The starting design is an antibody Fv directed at a TetR family transcriptional regulator C-terminal domain-containing protein from Burkholderiales. It sits mainly on the target's loops, which it contacts through CDR-H3 and CDR-L3 with help from CDR-H2. All structures and binding outcomes here are computed, and none is measured.

Target sequence: MKSYEDGSSRARLEALLRGLLPTGSRRPPGCLLARSCAELVDLPPEGRKAATSGMSQQRHLLEDLLREAIAGGELPRGADVAALAWYFLGVSQAVLDLPQAGATRSELDRMIAVAMRAWPAAGIAPTRT

Starting design: VH: EVQLVESGGGLVQPGGSLRLSCAASGFTSDNYADHWVRQAPGKGLEWVAEFFEYEDTIYYADSVKGRFTISADTSKNTAYLQMNSLRAEDTAVYYCARAEVESDGFVYHFSLSYWGQGTLVTVSS VL: DIQMTQSPSSLSASVGDRVTITCRASQSVGSFLAWYQQKPGKAPKLLIYSATSLRSGVPSRFSGSRSGTDFTLTISSLQPEDFATYYCQQLWAPSATFGQGTKVEIK

Predicted structure:
């Protein structure tokens, strides 16, 4: 287990994403990552509505995690919660879908590491050009 | 030229209410965050509240939570501070300020670039 | 809340002097710090944003620096118009607190 912090929000997010890696294990249960967006077009209307509602709930859970990070001092007040939540939801969908396109566990593991660099770093002023 | 003009200050008894207005003109962008900052007589600056409409984000100082409400009417380019349950320690000059907002793709950066001239609120029995 | 401690509370200096004002944050605020100048009876003016960036139109004698949680505003050669009170503000936490201010008086 690669926990770097005592329950830090960043560590929790990274653990959630890595829990989706193809290991021969089933996907984690729950509403956060129940279906990928690629499956929506193949569903009947009622199934599509249920899946869309589930994805909205997953995005809001990500927003809540990010807001906890702001309140706890892990992220600045100006963290773009909405954009980051969409981004990490998108990463989760990519982890779920890309094995079908031939992505290996090792490749997805590295993709998650790259994605976690989007977690805003403290102390770097923006550069204007 | 950009301007911020506060109004609505005055004398009010403890427990009373006032609504401050901040009329903005000359701004060409919608990417601002509205702030209220106050200064008690002879004292330093105290941040009071922020409304960042793009993210629908509102923050208050602990000293005013539950008593003050920040809002804005974008059709009138005006921000408001509704002040209820006023106390003597709320006596101050109230400034509105607009933060320029810049995104680095992950974080919004704020700087309080524009300030009004202030409006005096006196809370006295 | 993040406490911003300015030092000194006041100082007296002569025209031409180098003036240094320090602001210390009670925890990390990154580079999310601004410096303001306020003259008596006037609204504050932004001088420095993002800890080190000089606002357009502010004289180059003003500069800002950061070392960890310690921030410094420097006036390299004090001018008569620099008589004012200076404030830092952190913009990291939801409560965007100011320092208590530093009054600069001309001898």
């Amino acid at each position: 287990m690669k926990s770097y912090e005592d329950g830090s929000s960043r560590a929790r997010l990274e653990a959630l994403l890595r829990g989706l890696l193809p290991t021969g294990s089933r996907r984690p249960p729950g509403c956060l990552l129940a279906r990928s967006c690629a499956e929506l077009v193949d569903l009947p209307p009622e199934g599509r509505k249920a899946a869309t509602s589930g994805m909205s709930q997953q995005r809001h859970l990500l927003e809540d995690l990010l807001r906890e990070a702001i309140a706890g001092g892990e992220l600045p007040r100006g963290a773009d919660v909405a954009a980051l939540a969409w981004y990490f939801l998108g990463v989760s969908q990519a982890v779920l879908d890309l094995p079908q396109a031939g992505a290996t566990r090792s490749e997805l593991d590295r993709m998650i590491a790259v994605a976690m660099r989007a977690w805003p770093a403290a102390g770097i002023a923006p550069t204007r050009t | 030229e950009v301007q911020l003009v506060e109004s609505g200050g005055g004398l009010v008894q403890p427990g009373g209410s006032l609504r401050l207005s901040c009329a903005a003109s000359g701004f060409t962008s919608d990417n601002y965050a509205d702030h209220w900052v106050r200064q008690a007589p002879g004292k330093g600056l105290e941040w009071v509240a922020e409304f960042f409409e793009y993210e629908d984000t509102i923050y208050y100082a602990d000293s005013v939570k539950g008593r003050f409400t920040i809002s804005a009417d974008t059709s009138k380019n005006t921000a408001y501070l509704q002040m209820n349950s006023l106390r003597a320690e709320d006596t101050a000059v109230y400034y509105c300020a607009r933060a320029e907002v810049e995104s680095d793709g992950f974080v919004y950066h704020f700087s309080l670039s524009y300030w009004g001239q202030g409006t005096l609120v006196t809370v006295s029995s | 809340d993040i406490q911003m401690t300015q030092s000194p509370s006041s100082l007296s200096a002569s025209v031409g002097d180098r003036v240094t004002i320090t602001c210390r944050a009670s925890q990390s605020v990154g580079s999310f710090l601004a410096w303001y100048q306020q003259k008596p009876g006037k609204a504050p003016k932004l001088l420095i944003y993002s800890a080190t960036s000089l606002r357009s139109g502010v004289p180059s004698r003003f500069s800002g620096s950061r070392s960890g949680t310690d921030f410094t505003l420097t006036i390299s050669s004090l001018q008569p118009e620099d008589f004012a009170t200076y404030y830092c503000q952190q913009l990291w936490a939801p409560s965007a607190t100011f320092g208590q201010g530093t009054k600069v008086e001309i001898k």

Binder residues carry H: or L: for the heavy or light chain, and target residues have no prefix. Numbering runs sequentially along each chain, without an antibody scheme.

The target loop from E74 to D80 runs through the middle of the site, making backbone hydrogen bonds from R77 to L:W92, G78 to H:Y108 and D80 to H:F106. R77 also forms a salt bridge with H:E50, rests against H:Y59 and hydrogen-bonds to the backbone of L:A93 and L:P94. Nearby, H:V107 and L:F32 lie against P76, while H:H109 and H:E102 reach P126 and R128 in the target's tail.

Each round adds mutations to the working design, meaning the best one so far.

## Round 1: L:G30Q + L:L91E

L:G30Q + L:L91E leaves predicted affinity about the same, and the starting design stays. Glutamine at L:30 only grazes A122 and G123, as glycine did, and glutamate at L:91 remains at the fringe of R77 without forming a salt bridge. Elsewhere, H:H109 loses its packing with P126 and L:W92 with A122, at no evident net cost.

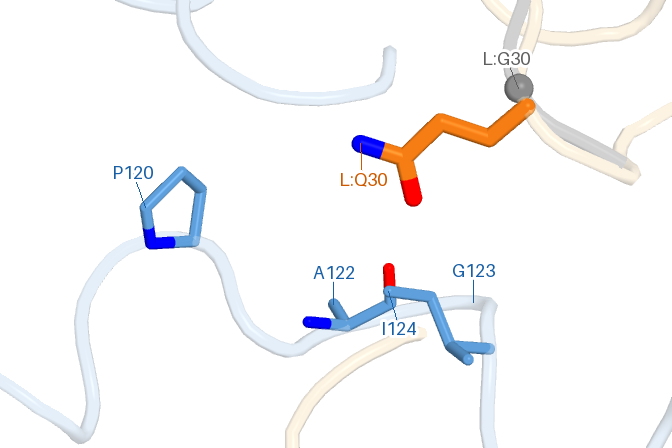
L:G30Q beside target P120, A122, G123 and I124, with the old side chain gray, the new one orange and target residues blue. Dashes in these pictures mark polar contacts in a single prediction; some don't hold up in repeat predictions, and the text doesn't count them.

## Round 2: H:E102D + H:H109N

H:E102D + H:H109N is computed to be roughly neutral and is not kept. The shorter aspartate turns simple contact with R128 into a salt bridge, and asparagine takes over from histidine against P126. H:E55 also picks up contact with V81 and hydrogen bonds to the backbone of V81 and A82. These additions bring no clear benefit, perhaps because the polar groups must give up interactions with water to make them.

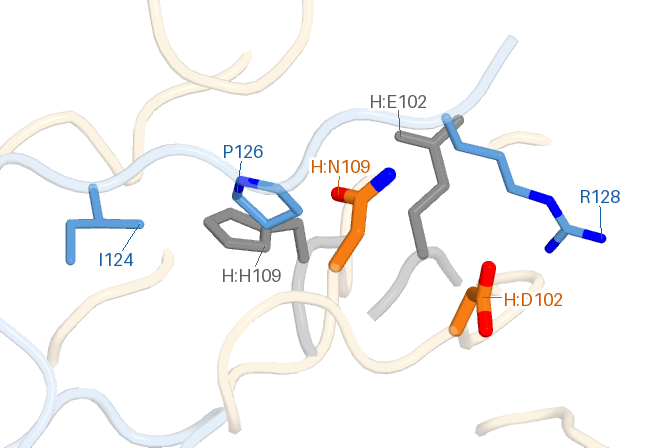
H:E102D and H:H109N with target I124, P126 and R128.

## Round 3: H:Y59S + L:P94A

With H:Y59S + L:P94A, predicted affinity falls, so the pair is dropped. The tyrosine lay against R77, while the proline touched I70 and hydrogen-bonded to R77 through its backbone. The variant cannot be placed reliably, leaving its contacts unknown. Serine is probably too small to replace an aromatic surface beside arginine, but either mutation could contribute.

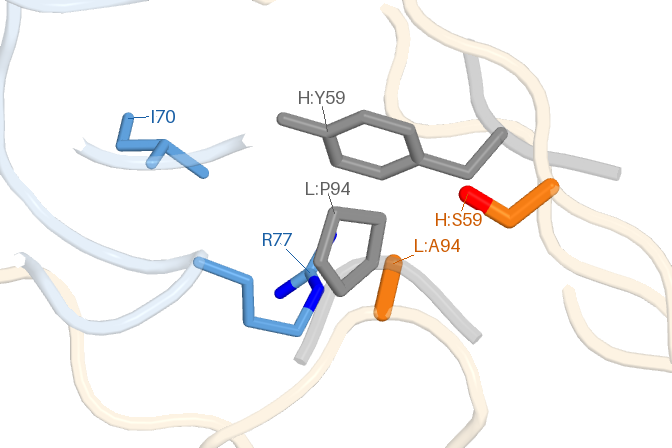
H:Y59S and L:P94A with target I70 and R77.

## Round 4: H:H35Q + H:E50Q

H:H35Q + H:E50Q gives a large predicted loss and is discarded. H:E50 supplied the salt bridge to R77, which H:H35 only brushed. No dependable pose emerges for the variant. Glutamine resembles glutamate in shape but has no charge, so leaving R77 without its acidic partner is a likely cause, although the histidine replacement may also matter.

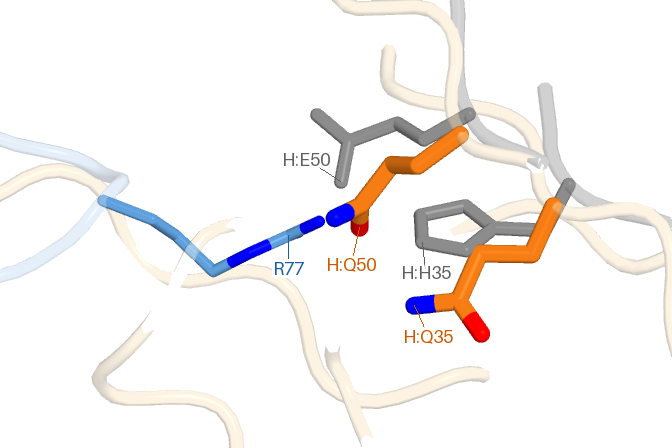
H:H35Q and H:E50Q around target R77, with the variant laid onto the earlier design's pose.

## Round 5: H:Y108F + L:G30L

The H:Y108F + L:G30L variant is a poorer predicted binder, and the working design is unchanged. H:Y108 lay over G78 and D80 and hydrogen-bonded to both, whereas L:G30 scarcely reached A122 and G123. One mutation removes a hydroxyl, and the other puts a bulky side chain at a flexible loop position. With the new pose uncertain, the contacts cannot say which is responsible.

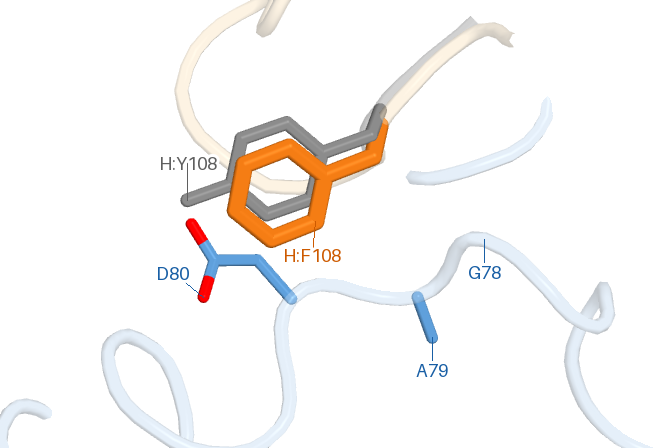
H:Y108F with target G78, A79 and D80.

## Round 6: H:Y108F + H:S111T + L:L91E

H:Y108F + H:S111T + L:L91E is computed to be favorable, and all three enter the working design. Phenylalanine gives up the hydrogen bond to D80 but keeps the backbone bond to G78 and the packing against both. H:111 has no steady target contact before or after, and L:91 still only skims R77. Elsewhere, L:P94 loses its bond to R77, while H:F106 settles against A83, L84 and Y87 on a target helix.

That added hydrophobic contact may explain the gain, though no single mutation can be credited. Since H:Y108F is tolerated here, L:G30L becomes the likelier source of the loss in round 5.

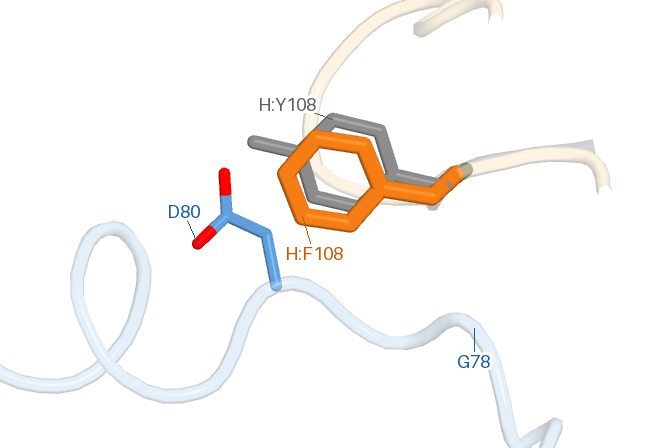
H:Y108F with target G78 and D80.

## Round 7: H:H35W + L:A96E

Predicted affinity falls sharply with H:H35W + L:A96E, and neither mutation is retained. Both original residues sat just within reach of R77, and the variant has no trustworthy pose. Positions like these usually lie near the junction of the heavy and light domains, where a large indole or a partly buried charge could distort the site that receives R77.

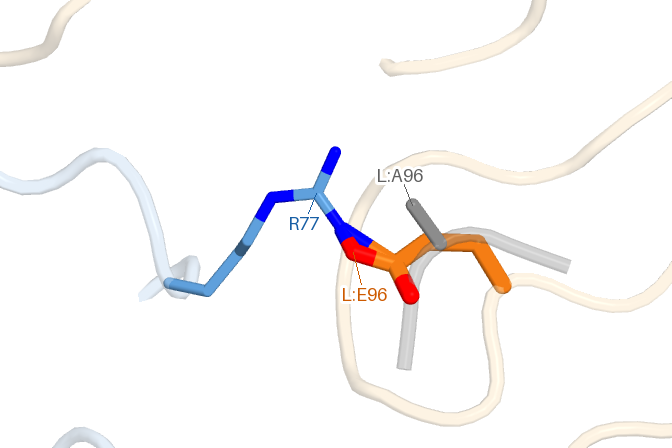
L:A96E with target R77.

## Round 8: H:F106Y + L:S28P + L:F32L

H:F106Y + L:S28P + L:F32L is computed to be unfavorable and is set aside. Tyrosine at H:106 keeps the backbone bond to D80 but loses the packing against A83, L84, Y87 and A118, suggesting that its hydroxyl suits this largely nonpolar patch poorly. Leucine at L:32 still meets P76, and proline brings L:28 to the edge of A122. L:G30 gains a backbone bond with A122 and L:W92 gains contact with A121, but these do not rescue the combination.

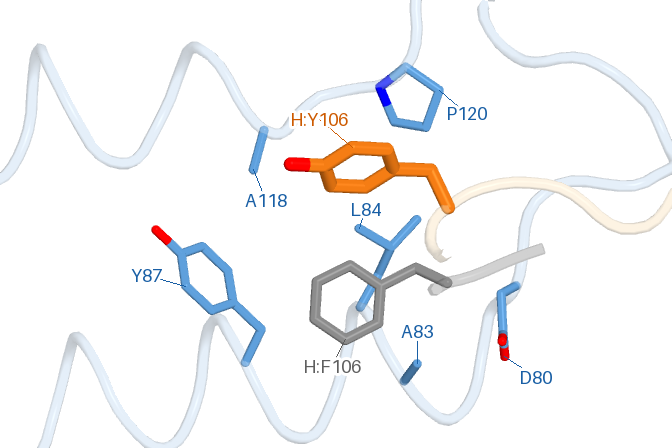
H:F106Y with target D80, A83, L84, Y87, A118 and P120.

## Round 9: H:E55R + H:L112P

H:E55R + H:L112P brings a predicted gain, and both are carried forward. The glutamate held a negative charge close to D80, whereas the arginine makes only glancing contact. Relief of repulsion is therefore a plausible explanation, even without a new salt bridge. The L:P94 backbone bond to R77 also returns. H:112 makes no steady target contact as either residue, but proline could contribute by shaping CDR-H3.

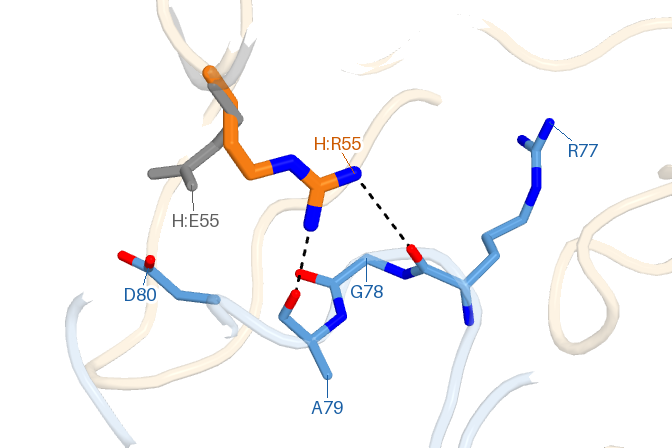
H:E55R near target R77, G78, A79 and D80, with the old binder laid onto the new pose.

## Round 10: H:F108Y + L:F32Y

H:F108Y + L:F32Y makes a poorer predicted binder, so both phenylalanines stay. Tyrosine at H:108 restores the hydrogen bond to D80 while keeping its other contacts, and tyrosine at L:32 still rests on P76. The contacts do not explain the loss, but they show that an extra hydrogen bond need not improve a design.

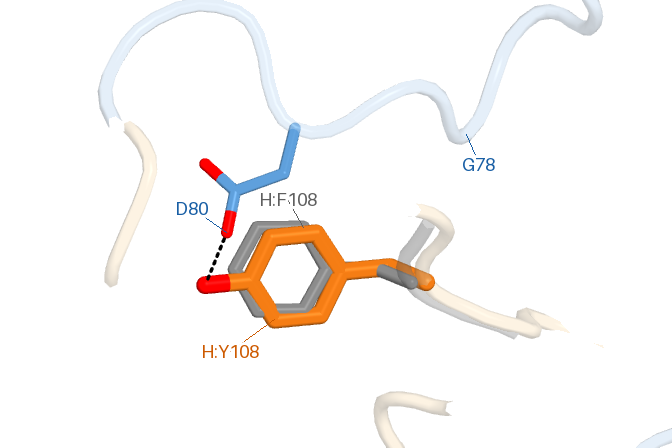
H:F108Y with target G78 and D80.

## Round 11: H:Y59V + H:F106Y

For H:Y59V + H:F106Y the result is a predicted loss, and the working design stands. Valine at H:59 no longer reaches R77, and L:P94 loses its hold on I70 and R77. Tyrosine at H:106 keeps the D80 backbone bond and touches L84 and P120, but leaves A83, Y87 and A118. This echoes rounds 3 and 8, although neither position has been changed alone.

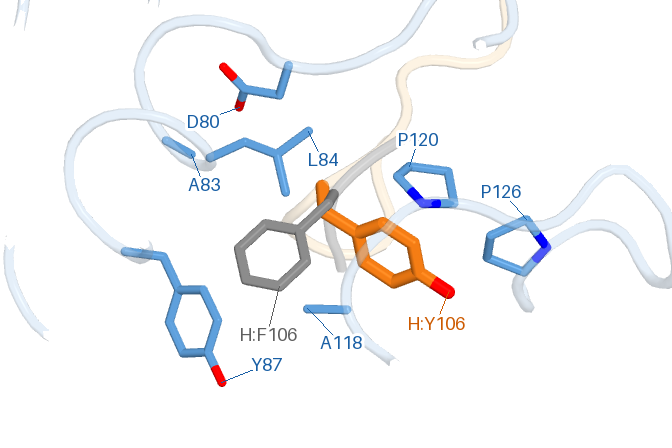
H:F106Y with target D80, A83, L84, Y87, A118, P120 and P126.

## Round 12: H:F110G + L:P94V

With H:F110G + L:P94V, predicted affinity rises, and the pair joins the working design. Glycine gives up the contact that H:F110 made with G78, and valine at L:94 keeps the backbone bond to R77 but leaves I70. L:W92 also parts from E74. Meanwhile H:D56 gains a salt bridge with R67, though it also approaches the like-charged E63. Since the mutated positions only lose contacts, the benefit may be indirect, perhaps a shift that brings CDR-H2 toward this helix.

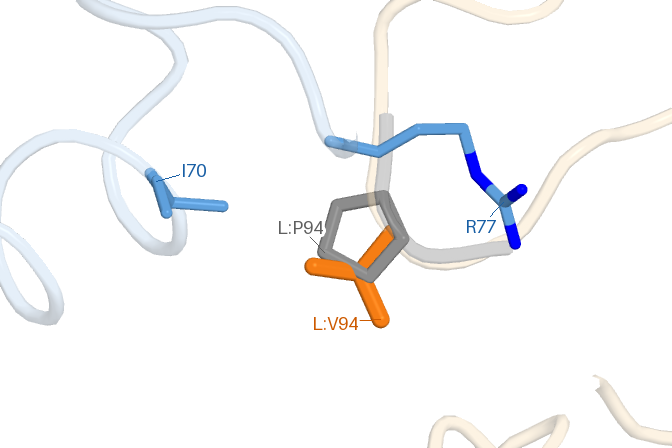
L:P94V with target I70 and R77.

## Round 13: H:D56Q + H:V101W

H:D56Q + H:V101W is computed to be strongly unfavorable and is rejected. Glutamine removes the charge that paired with R67, along with any repulsion from E63. H:V101 had no steady target contact, but tryptophan there could crowd CDR-H3. The variant's placement is too uncertain to separate these possibilities.

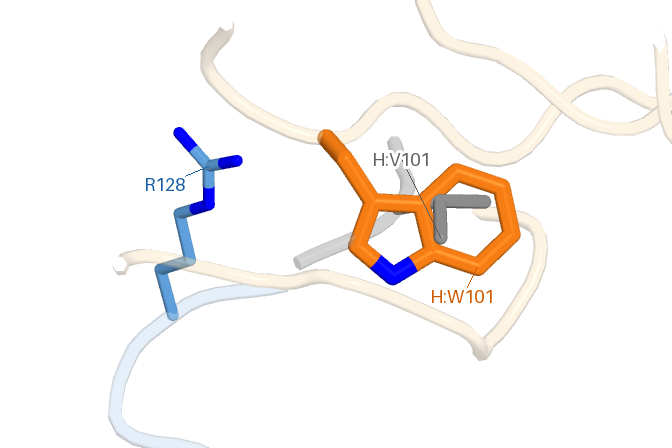
H:V101W near target R128, with the variant laid onto the earlier design's pose.

## Round 14: H:V107D + L:W92F

The H:V107D + L:W92F variant is a far poorer predicted binder and is not kept. H:V107 nestled among P76, G78 and P120, a nonpolar setting where a carboxylate would probably be costly. L:W92 spread across G73, L75, P76 and A122 and hydrogen-bonded to the backbone of G73 and R77. Phenylalanine is smaller and lacks the indole NH for the G73 bond. Both mutations could hurt, but there is no reliable pose to check.

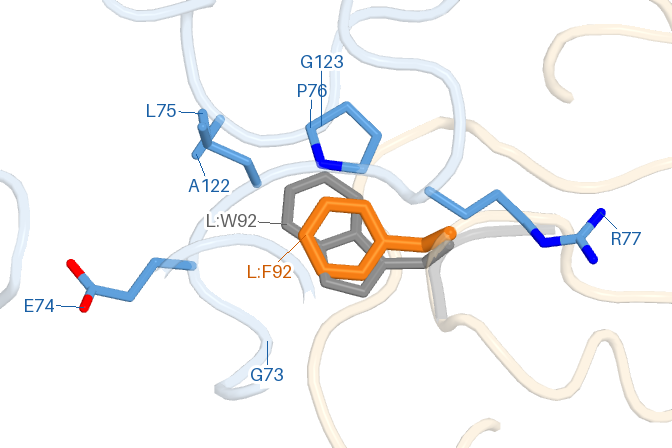
L:W92F with target G73, E74, L75, P76, R77, A122 and G123.

## The final design

The best design is the one from round 12, carrying H:E55R + H:Y108F + H:F110G + H:S111T + H:L112P + L:L91E + L:P94V. It is a far better predicted binder than the start, with moderate confidence in its modelled interface.

Final design: VH: EVQLVESGGGLVQPGGSLRLSCAASGFTSDNYADHWVRQAPGKGLEWVAEFFEYRDTIYYADSVKGRFTISADTSKNTAYLQMNSLRAEDTAVYYCARAEVESDGFVFHGTPSYWGQGTLVTVSS VL: DIQMTQSPSSLSASVGDRVTITCRASQSVGSFLAWYQQKPGKAPKLLIYSATSLRSGVPSRFSGSRSGTDFTLTISSLQPEDFATYYCQQEWAVSATFGQGTKVEIK

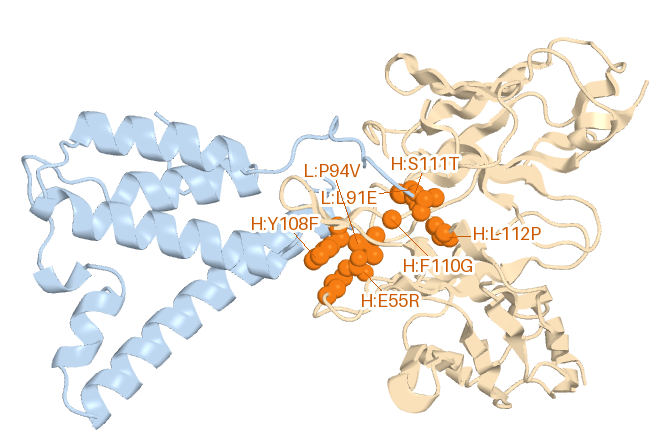
The whole final complex, with the target pale blue, the binder pale orange and side chains that differ from the start as orange spheres.

## What this target wants

Because the mutations came in groups, preferences at single positions are inferences. The predictions favor a binder that pairs with the backbone of R77, G78 and D80 and surrounds R77 with an acid at H:50, an aromatic ring at H:59 and the backbone of CDR-L3. Around this core, they favor phenylalanine at H:106 against A83, L84, Y87 and A118, a nonpolar residue such as valine at H:107, and tryptophan at L:92. Phenylalanine suffices at H:108. At the edges, the favored arrangement has acids at H:56 and H:102 facing R67 and R128, and no acid at H:55 near D80.

The predictions argue against neutralizing H:E50 or H:D56, shrinking H:Y59 or L:W92, adding a hydroxyl at H:106 or a charge at H:107, and crowding H:35, H:101 or L:96 with larger side chains.